The target was a DUF2750 domain-containing protein from Flavobacteriales.

Target sequence: MKVVNRGYIYVEPKQAFCDWAKQHDPEFDFDESDDLEGNLYLIEEDFFEYEPLIESHFKKIMKNECLAVVDSDDDYPKPTLELFLEWFTVRIGSSVFDTQKTDLESDKL

Starting nanobody, numbered sequentially along the chain: DVQLQASGGGSVQAGGSLRLSCVASQNIRKFTEVGWYRQVPGSQRERVALIVRNVAIYAGSVEGRFTISRDNAKNSIYLQMNNLKPEDSAVYYCRAKRFKEYWGQGTQVTVSS

The predicted pose of the binder on its target:
Amino acid sequence: MKVVNRGYIYVEPKQAFCDWAKQHDPEFDFDESDDLEGNLYLIEEDFFEYEPLIESHFKKIMKNECLAVVDSDDDYPKPTLELFLEWFTVRIGSSVFDTQKTDLESDKL
Amino acid sequence: DVQLQASGGGSVQAGGSLRLSCVASQNIRKFTEVGWYRQVPGSQRERVALIVRNVAIYAGSVEGRFTISRDNAKNSIYLQMNNLKPEDSAVYYCRAKRFKEYWGQGTQVTVSS
């Protein structure tokens, strides 16, 4: 078993996000109760307070989540921490373990 | 609810080509991930090709031989498979993800020596 030199932010849509999405995409038909899959964002390894960590990442995360619904940065509200936490359940952790024998691989988007 | 219909499989001699198609029941433009996986009996399903946003990603064993594409106007995901090898024989499944993942029923590819 391996330990990875990353923390994580797990982000899952809440009903407020789903309600916004329904207003902006006629094919979006999900609710929080539909057991939606969250996204895991690997971040720096952090041994300090979580609030500054959220502050440094939430705009990029919100962009990624909203572009799954709308086409442009102009089509979703300007990110604020208050809105981000209203729209998403957020869980943060400092430990990532890898159960695989091969090394983690990545592709640049 | 999104349904995916995979087709285009069949039997071909080694060195041949096939083109797989996967038609979605709704617009795939908003899907953050679309891709193809394959499985032989007794093994776990393995990733073959994936599009994340606009970036195509391939398993090393198929890079240079396979090309994934999508046509949003036709709600379709394609896998062009060239220079096929017996090791490519498997059931091929399309996958798409938008807040939930969806799988096609699979299409059999058989490559004979």

All structures and effects here were computed by comparing predicted interfaces, not measured.

Round 1 put isoleucine in place of the binder's Thr32, which rested on the target's Ala68, and proline in place of Lys97, which salt-bridged target Glu37 and hydrogen-bonded Asn39. The result was predicted to grip less firmly than the starting design. No reliable pose emerged, though proline could not have kept lysine's side-chain bonds.

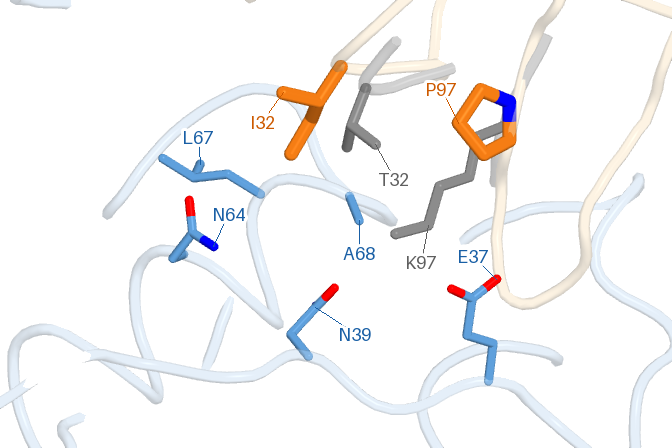
Isoleucine 32 and proline 97 near target Ala68, Glu37 and Asn39, with old side chains gray, new ones orange and target residues blue. Each close-up shows one of several predicted models, with close polar atoms joined by dashes; the discussion ignores those that don't recur across predictions.

Round 2 tried leucine in place of Arg29 and tyrosines in place of Arg53 and Ile57, whose target partners were Asp71, Asn64 and Asp107, respectively. For predicted binding, this was detrimental. Tyr57 hydrogen-bonded Asp107 and Tyr53 settled on Leu109, but the Asp71 salt bridge and Asn64 bonds vanished, and neighboring contacts shifted.

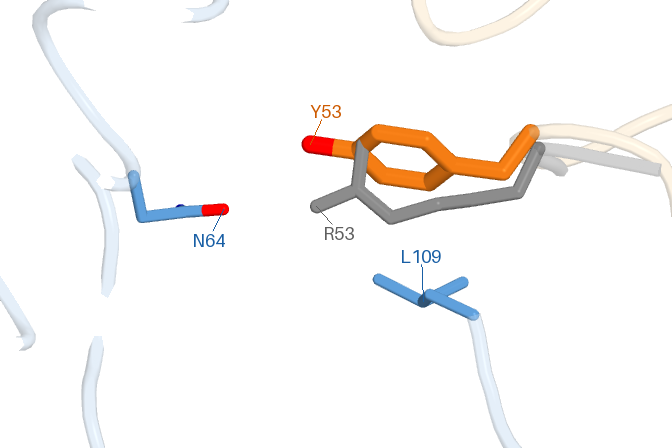
Tyrosine 53 with target Asn64 and Leu109, the old binder overlaid on the new pose.

Round 3 put arginine in place of both Lys30, which held the target's Val69 and Asp71, and Lys97, at Glu37 and Asn39. This variant was predicted to bind more strongly, and it became the working design. Both salt bridges survived, while Arg30 added a bond to the target backbone at Val70, and Arg97 at Glu37 and Gly38. Arginine's broad tip offers more hydrogen-bond donors than lysine's, which likely suited these loops.

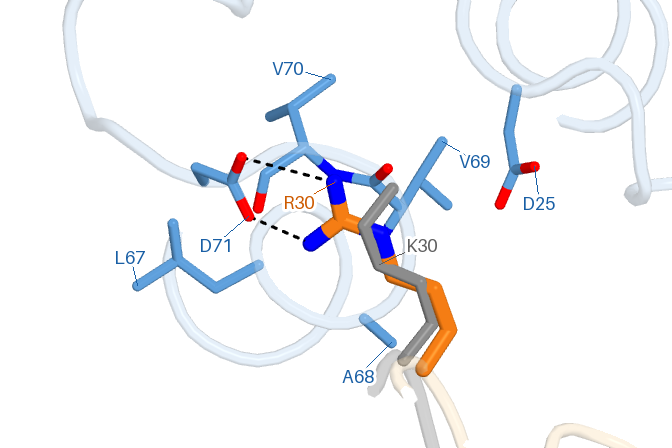
Arginine 30 beside target Val69, Val70 and Asp71.

Round 4 brought tyrosine in place of both Arg97, still at Glu37 and Asn39, and Phe99, which sat among the target's Pro13, Phe17, Phe28, Phe30, Ala68 and Val69. I read the prediction as a gain for binding, and both mutations were carried forward. Tyr97 gave up the salt bridge but still touched Glu37 and Asn39. Tyr99 stayed in the greasy pocket and hydrogen-bonded Glu65, so its hydroxyl may have supplied the benefit.

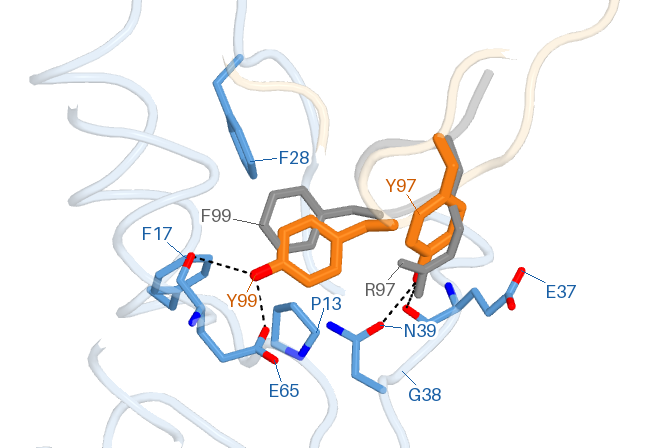
Tyrosines 97 and 99 with target Phe17, Phe28, Glu37, Asn39 and Glu65.

Round 5 placed glutamine, histidine and leucine at Arg30, Arg98 and Lys100. Both arginines had salt-bridged the target's Asp25, Arg30 also held Asp71, and Lys100 lay on Phe30 and Leu36. The modelled grip was far weaker than the working design's. His98 and Leu100 still packed, but Gln30 only grazed the target. Removing three positive charges facing an acidic surface was plausibly too much.

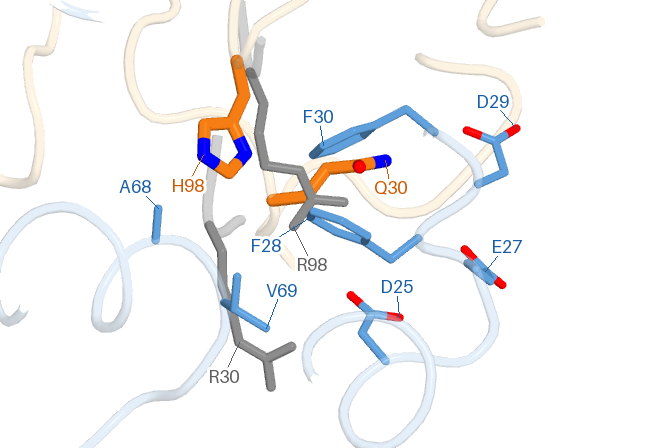
Glutamine 30 and histidine 98 near target Asp25, Phe28 and Ala68.

Round 6 used histidine in place of Arg53, bonded to target Asn64, arginine in place of Tyr97, at Glu37 and Asn39, and threonine in place of Glu101, which had no stable partner. The set was computed to be beneficial and became the working design. His53 kept a bond to Asn64, Arg97 recovered its salt bridge and backbone bonds, and Thr101 hydrogen-bonded Glu37. Restoring a positive charge and removing a negative one probably both suited Glu37.

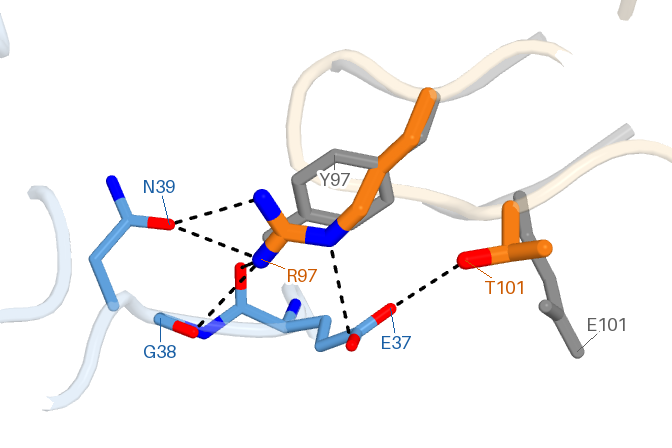
Arginine 97 and threonine 101 with target Glu37, Gly38 and Asn39.

Round 7 introduced serine in place of Thr32, isoleucine in place of Val52 and lysine in place of Arg97, residues that met the target at Ala68, Leu109 and Glu37 through Asn39, respectively. The variant was expected to bind less strongly. Ile52 still packed, while Ser32 only brushed Ala68. Lys97 kept the salt bridge but lost the other hydrogen bonds, suggesting that charge alone could not match arginine.

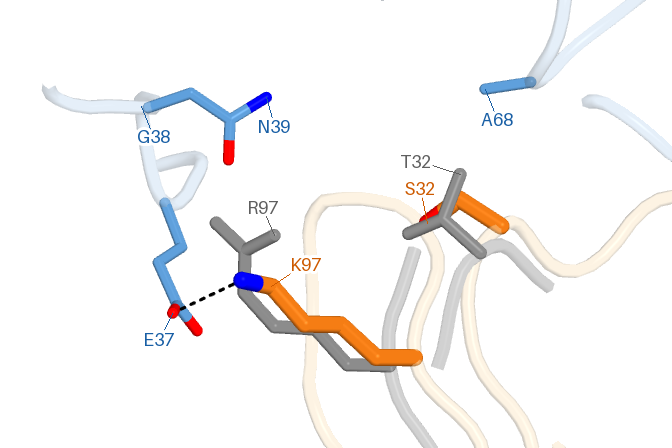
Lysine 97 and serine 32 near target Glu37, Gly38, Asn39 and Ala68.

Round 8 tested tryptophan in place of the pocket residue Tyr99 and asparagine in place of Thr101, bonded to target Glu37. As I see it, the model showed a non-event, and the working design stayed. Trp99 filled the pocket and still bonded Glu65, presumably through its ring NH, while Asn101 bonded Glu37. Each apparently did its predecessor's job.

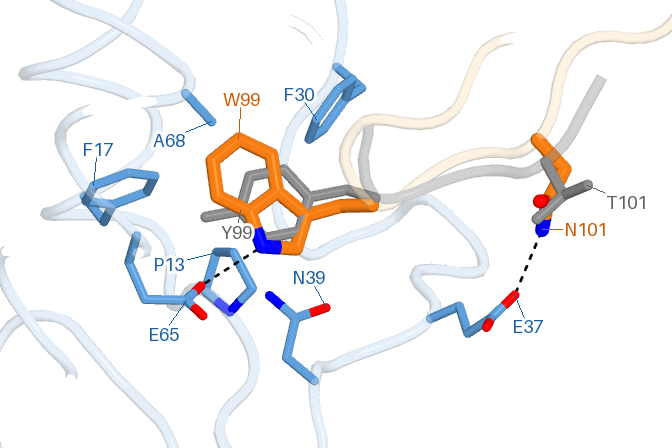
Tryptophan 99 and asparagine 101 with target Phe17, Phe30, Glu37 and Glu65.

Round 9 put aspartate in place of Asn27, which shared a backbone bond with target Glu27, and proline in place of Arg29, paired with Asp71. The predicted grip was about as firm, so neither was kept. Asp27 retained its bond despite the neighboring like charge, and Pro29 lost the salt bridge, perhaps dispensable because Arg30 also held Asp71.

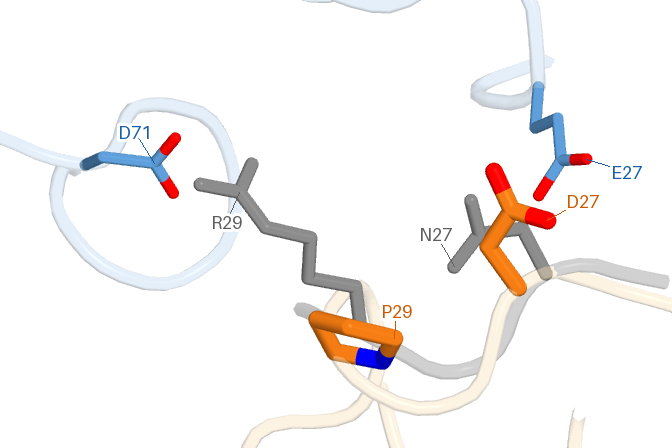
Aspartate 27 and proline 29 near target Glu27 and Asp71.

Round 10 tried lysine in place of Val55, on target Leu109, and valine in place of Arg98, at Asp25 and Ala68. The computed effect was neutral, leaving the working design unchanged. Lys55 still lay on Leu109, and Val98 packed on the target's Phe30, which may have offset its lost salt bridge.

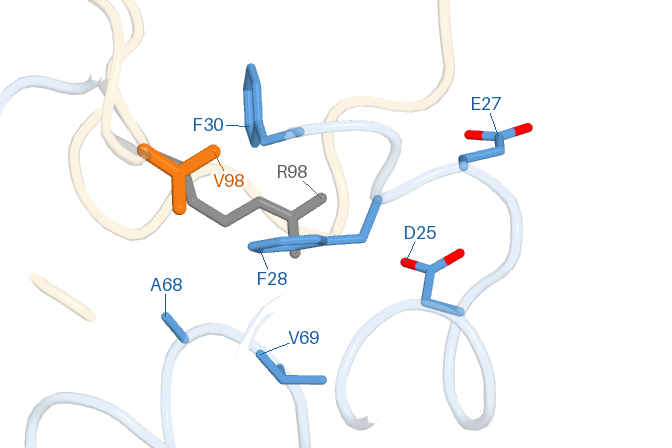
Valine 98 near target Asp25, Phe30 and Ala68.

Round 11 put alanine in place of Val52, on target Leu109, and serine in place of Tyr99, in the pocket. This variant was predicted to bind far less strongly. Ala52 lost contact, and Ser99 kept only target Phe30 and the backbone bond to Glu37. The emptied pocket was the likeliest cause.

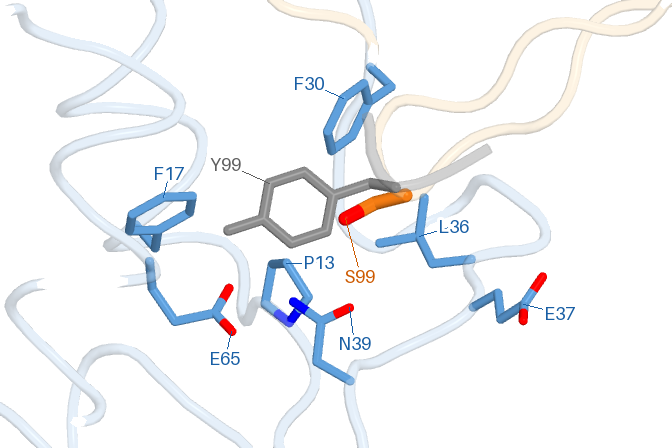
Serine 99 with target Pro13, Phe17, Phe30, Glu37 and Glu65.

Round 12 changed three CDR3 residues: threonine in place of Arg97, lysine in place of Arg98 and aspartate in place of Tyr99, which had engaged the target's Glu37, Asp25 and pocket, respectively. To my eye, the prediction was a large loss. No trustworthy pose remained to explain it, but aspartate would be ill suited to a greasy pocket edged by glutamates.

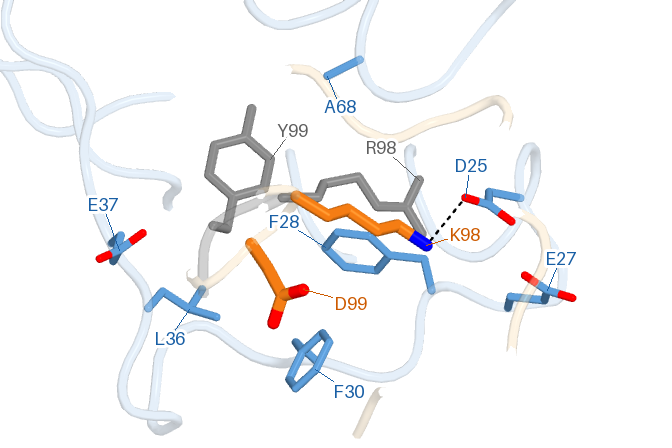
Aspartate 99 and lysine 98 near target Asp25, Phe28, Phe30 and Glu37.

Round 13 used phenylalanine in place of Arg30, which bridged target Asp25 and Asp71, and threonine in place of His53, bonded to Asn64. The binder was predicted to hold about as firmly, and the working design stood. Thr53 lost contact, but the new ring covered Asp25 and Ala68 through Asp71. Broad packing seemingly could substitute for salt bridges here.

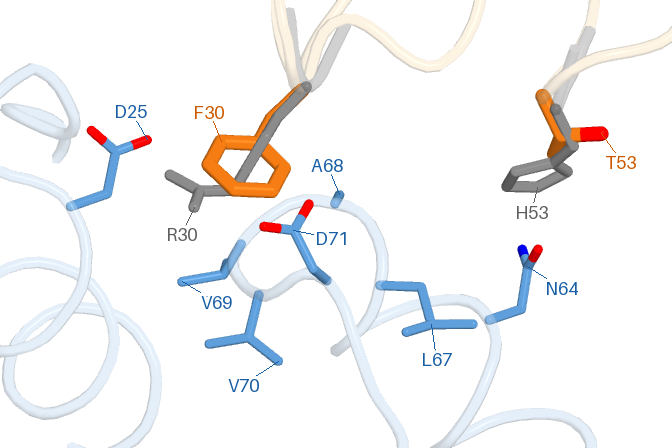
Phenylalanine 30 and threonine 53 with target Asp25, Asn64, Val69 and Asp71.

Round 14 paired serine in place of Thr32, on target Ala68, with threonine in place of Arg98, at Asp25 and Ala68. For modelled binding this was neutral, and neither was adopted. Ser32 kept Ala68, while Thr98 packed on target Phe30 as valine had, suggesting that small branched side chains fit there.

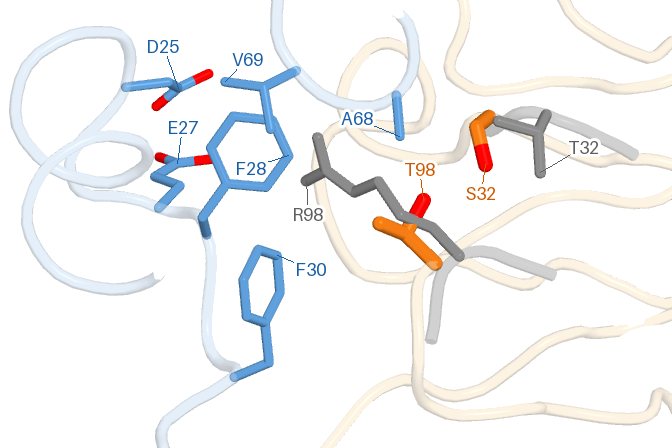
Threonine 98 and serine 32 near target Asp25, Phe30 and Ala68.

Round 15 again put serine in place of Thr32, on target Ala68, now with proline in place of Ala56, which had no lasting contact. The variant was expected to bind about as strongly and was set aside. Neither new residue held the target, so the packing at binder position 32 seemed to matter little.

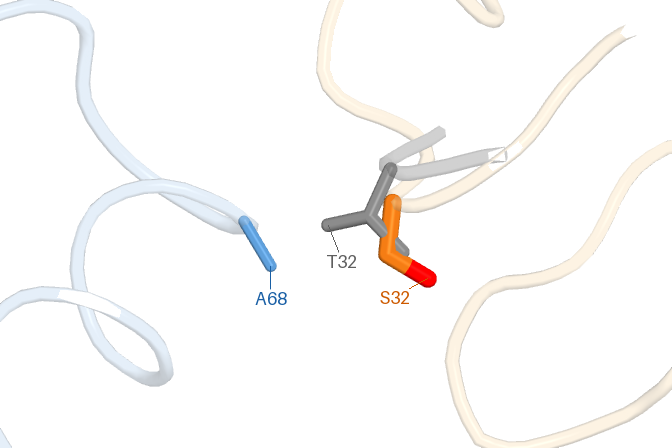
Serine 32 near target Ala68.

Round 16 placed leucine, lysine and asparagine at His53, Arg97 and Lys100, which had met the target at Asn64, Glu37 through Asn39, and Phe30, Asp34 and Leu36, respectively. I took the computed result as a large loss. Leu53 and Asn100 only skimmed the surface, Lys97 again shed hydrogen bonds, and Tyr99 lost Phe17 and its Glu65 bond. The damage probably accumulated across CDR3.

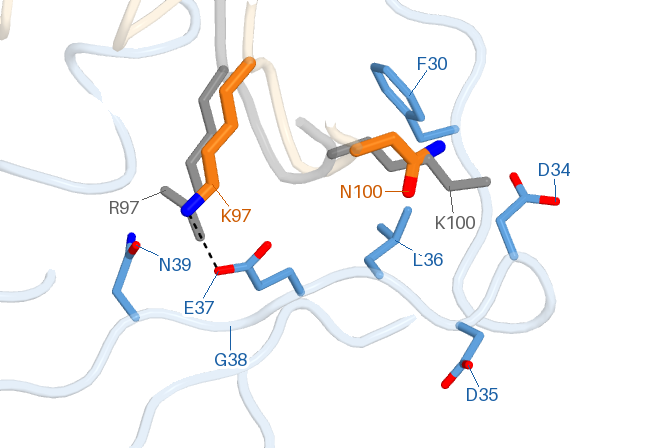
Asparagine 100 and lysine 97 with target Phe30, Asp34, Leu36 and Glu37.

Round 17 tried isoleucine in place of Arg30, which spanned target Asp25 to Asp71, and glutamate in place of Thr32, on Ala68. The predicted grip was far looser. Both new residues made only glancing contact, and Tyr99 lost some packing. Isoleucine may have lacked the reach of arginine or phenylalanine, while glutamate added negative charge against an acidic target.

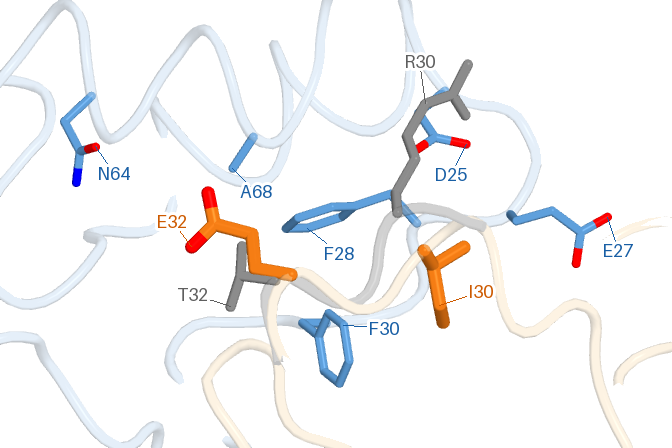
Isoleucine 30 and glutamate 32 near target Asp25, Glu27 and Ala68, the old binder overlaid on the new pose.

Round 18 brought tryptophan in place of Val55, asparagine in place of Arg97 and tyrosine in place of Arg98, whose main target partners were Leu109, Glu37 and Asp25. The combination was modelled as severely detrimental. Trp55 still touched Leu109, but both salt bridges became simple hydrogen bonds, and Tyr99 lost Leu36 and Glu65. Changing its neighbors may have unsettled the pocket residue.

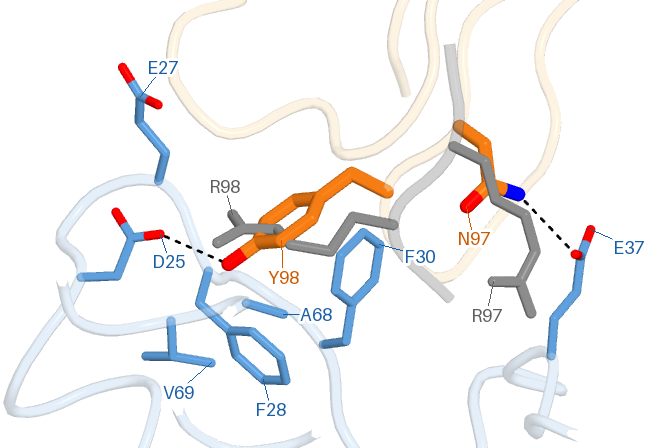
Tyrosine 98 and asparagine 97 with target Asp25, Phe28 and Glu37.

Round 19 put aspartate in place of Ile57, on target Asp107, tyrosine in place of Arg98, at Asp25 and Ala68, and phenylalanine in place of Tyr99, in the pocket. This variant was computed to bind far less strongly. Asp57 faced a like charge, Tyr98 again gave up the salt bridge, and Phe99 filled the pocket without bonding Glu65. Any of these could have contributed.

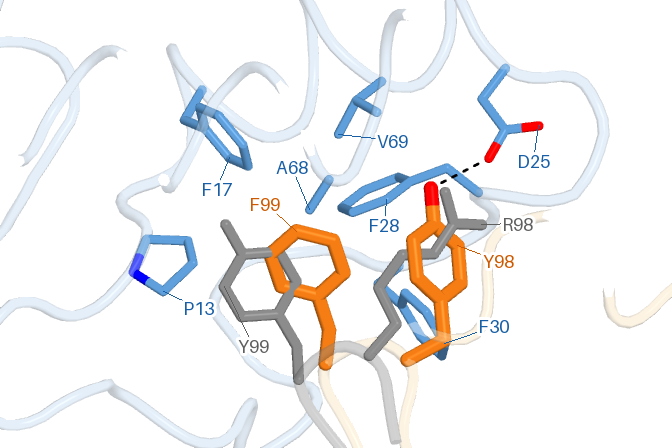
Phenylalanine 99 and tyrosine 98 with target Phe17, Asp25, Phe28 and Phe30.

The best design was the one from round 6, carrying Arg30, His53, Arg97, Tyr99 and Thr101. It had a confidently modelled interface and was predicted to bind far better than the start.

Final sequence: DVQLQASGGGSVQAGGSLRLSCVASQNIRRFTEVGWYRQVPGSQRERVALIVHNVAIYAGSVEGRFTISRDNAKNSIYLQMNNLKPEDSAVYYCRARRYKTYWGQGTQVTVSS

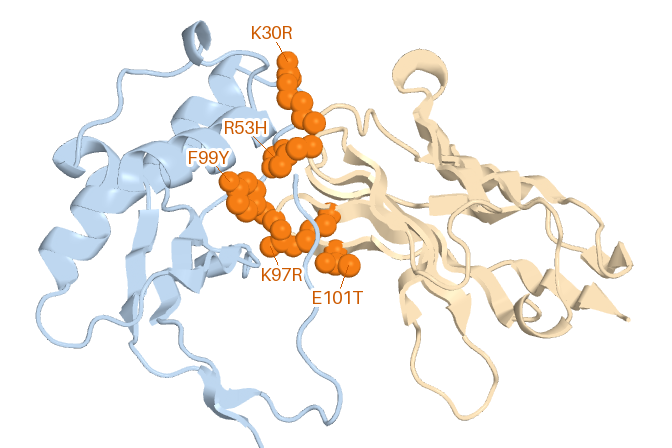
The final complex, with the target pale blue, the binder pale orange and side chains that differ from the start as orange spheres.

The predictions favored an interface centered on binder position 99: an aromatic ring among the target's Pro13, Phe17, Phe28 and Phe30, ideally tyrosine or tryptophan to bond Glu65. Around it, they favored arginine at 97 for the Glu37 loop, lysine at 100 along Asp34 and Leu36, and a neutral polar residue at 101. Position 30 appeared to need reach toward Val69 and Asp71, from arginine or phenylalanine. Position 98 accepted arginine, valine or threonine, and positions 29, 53 and 55 looked fairly forgiving.

Mutations always came in groups, so individual blame remained an inference. Still, the predictions argued against a small or acidic residue at 99, glutamine or isoleucine at 30, tyrosine at 98, new acids at 32 or 57, and stripping several positive charges at once.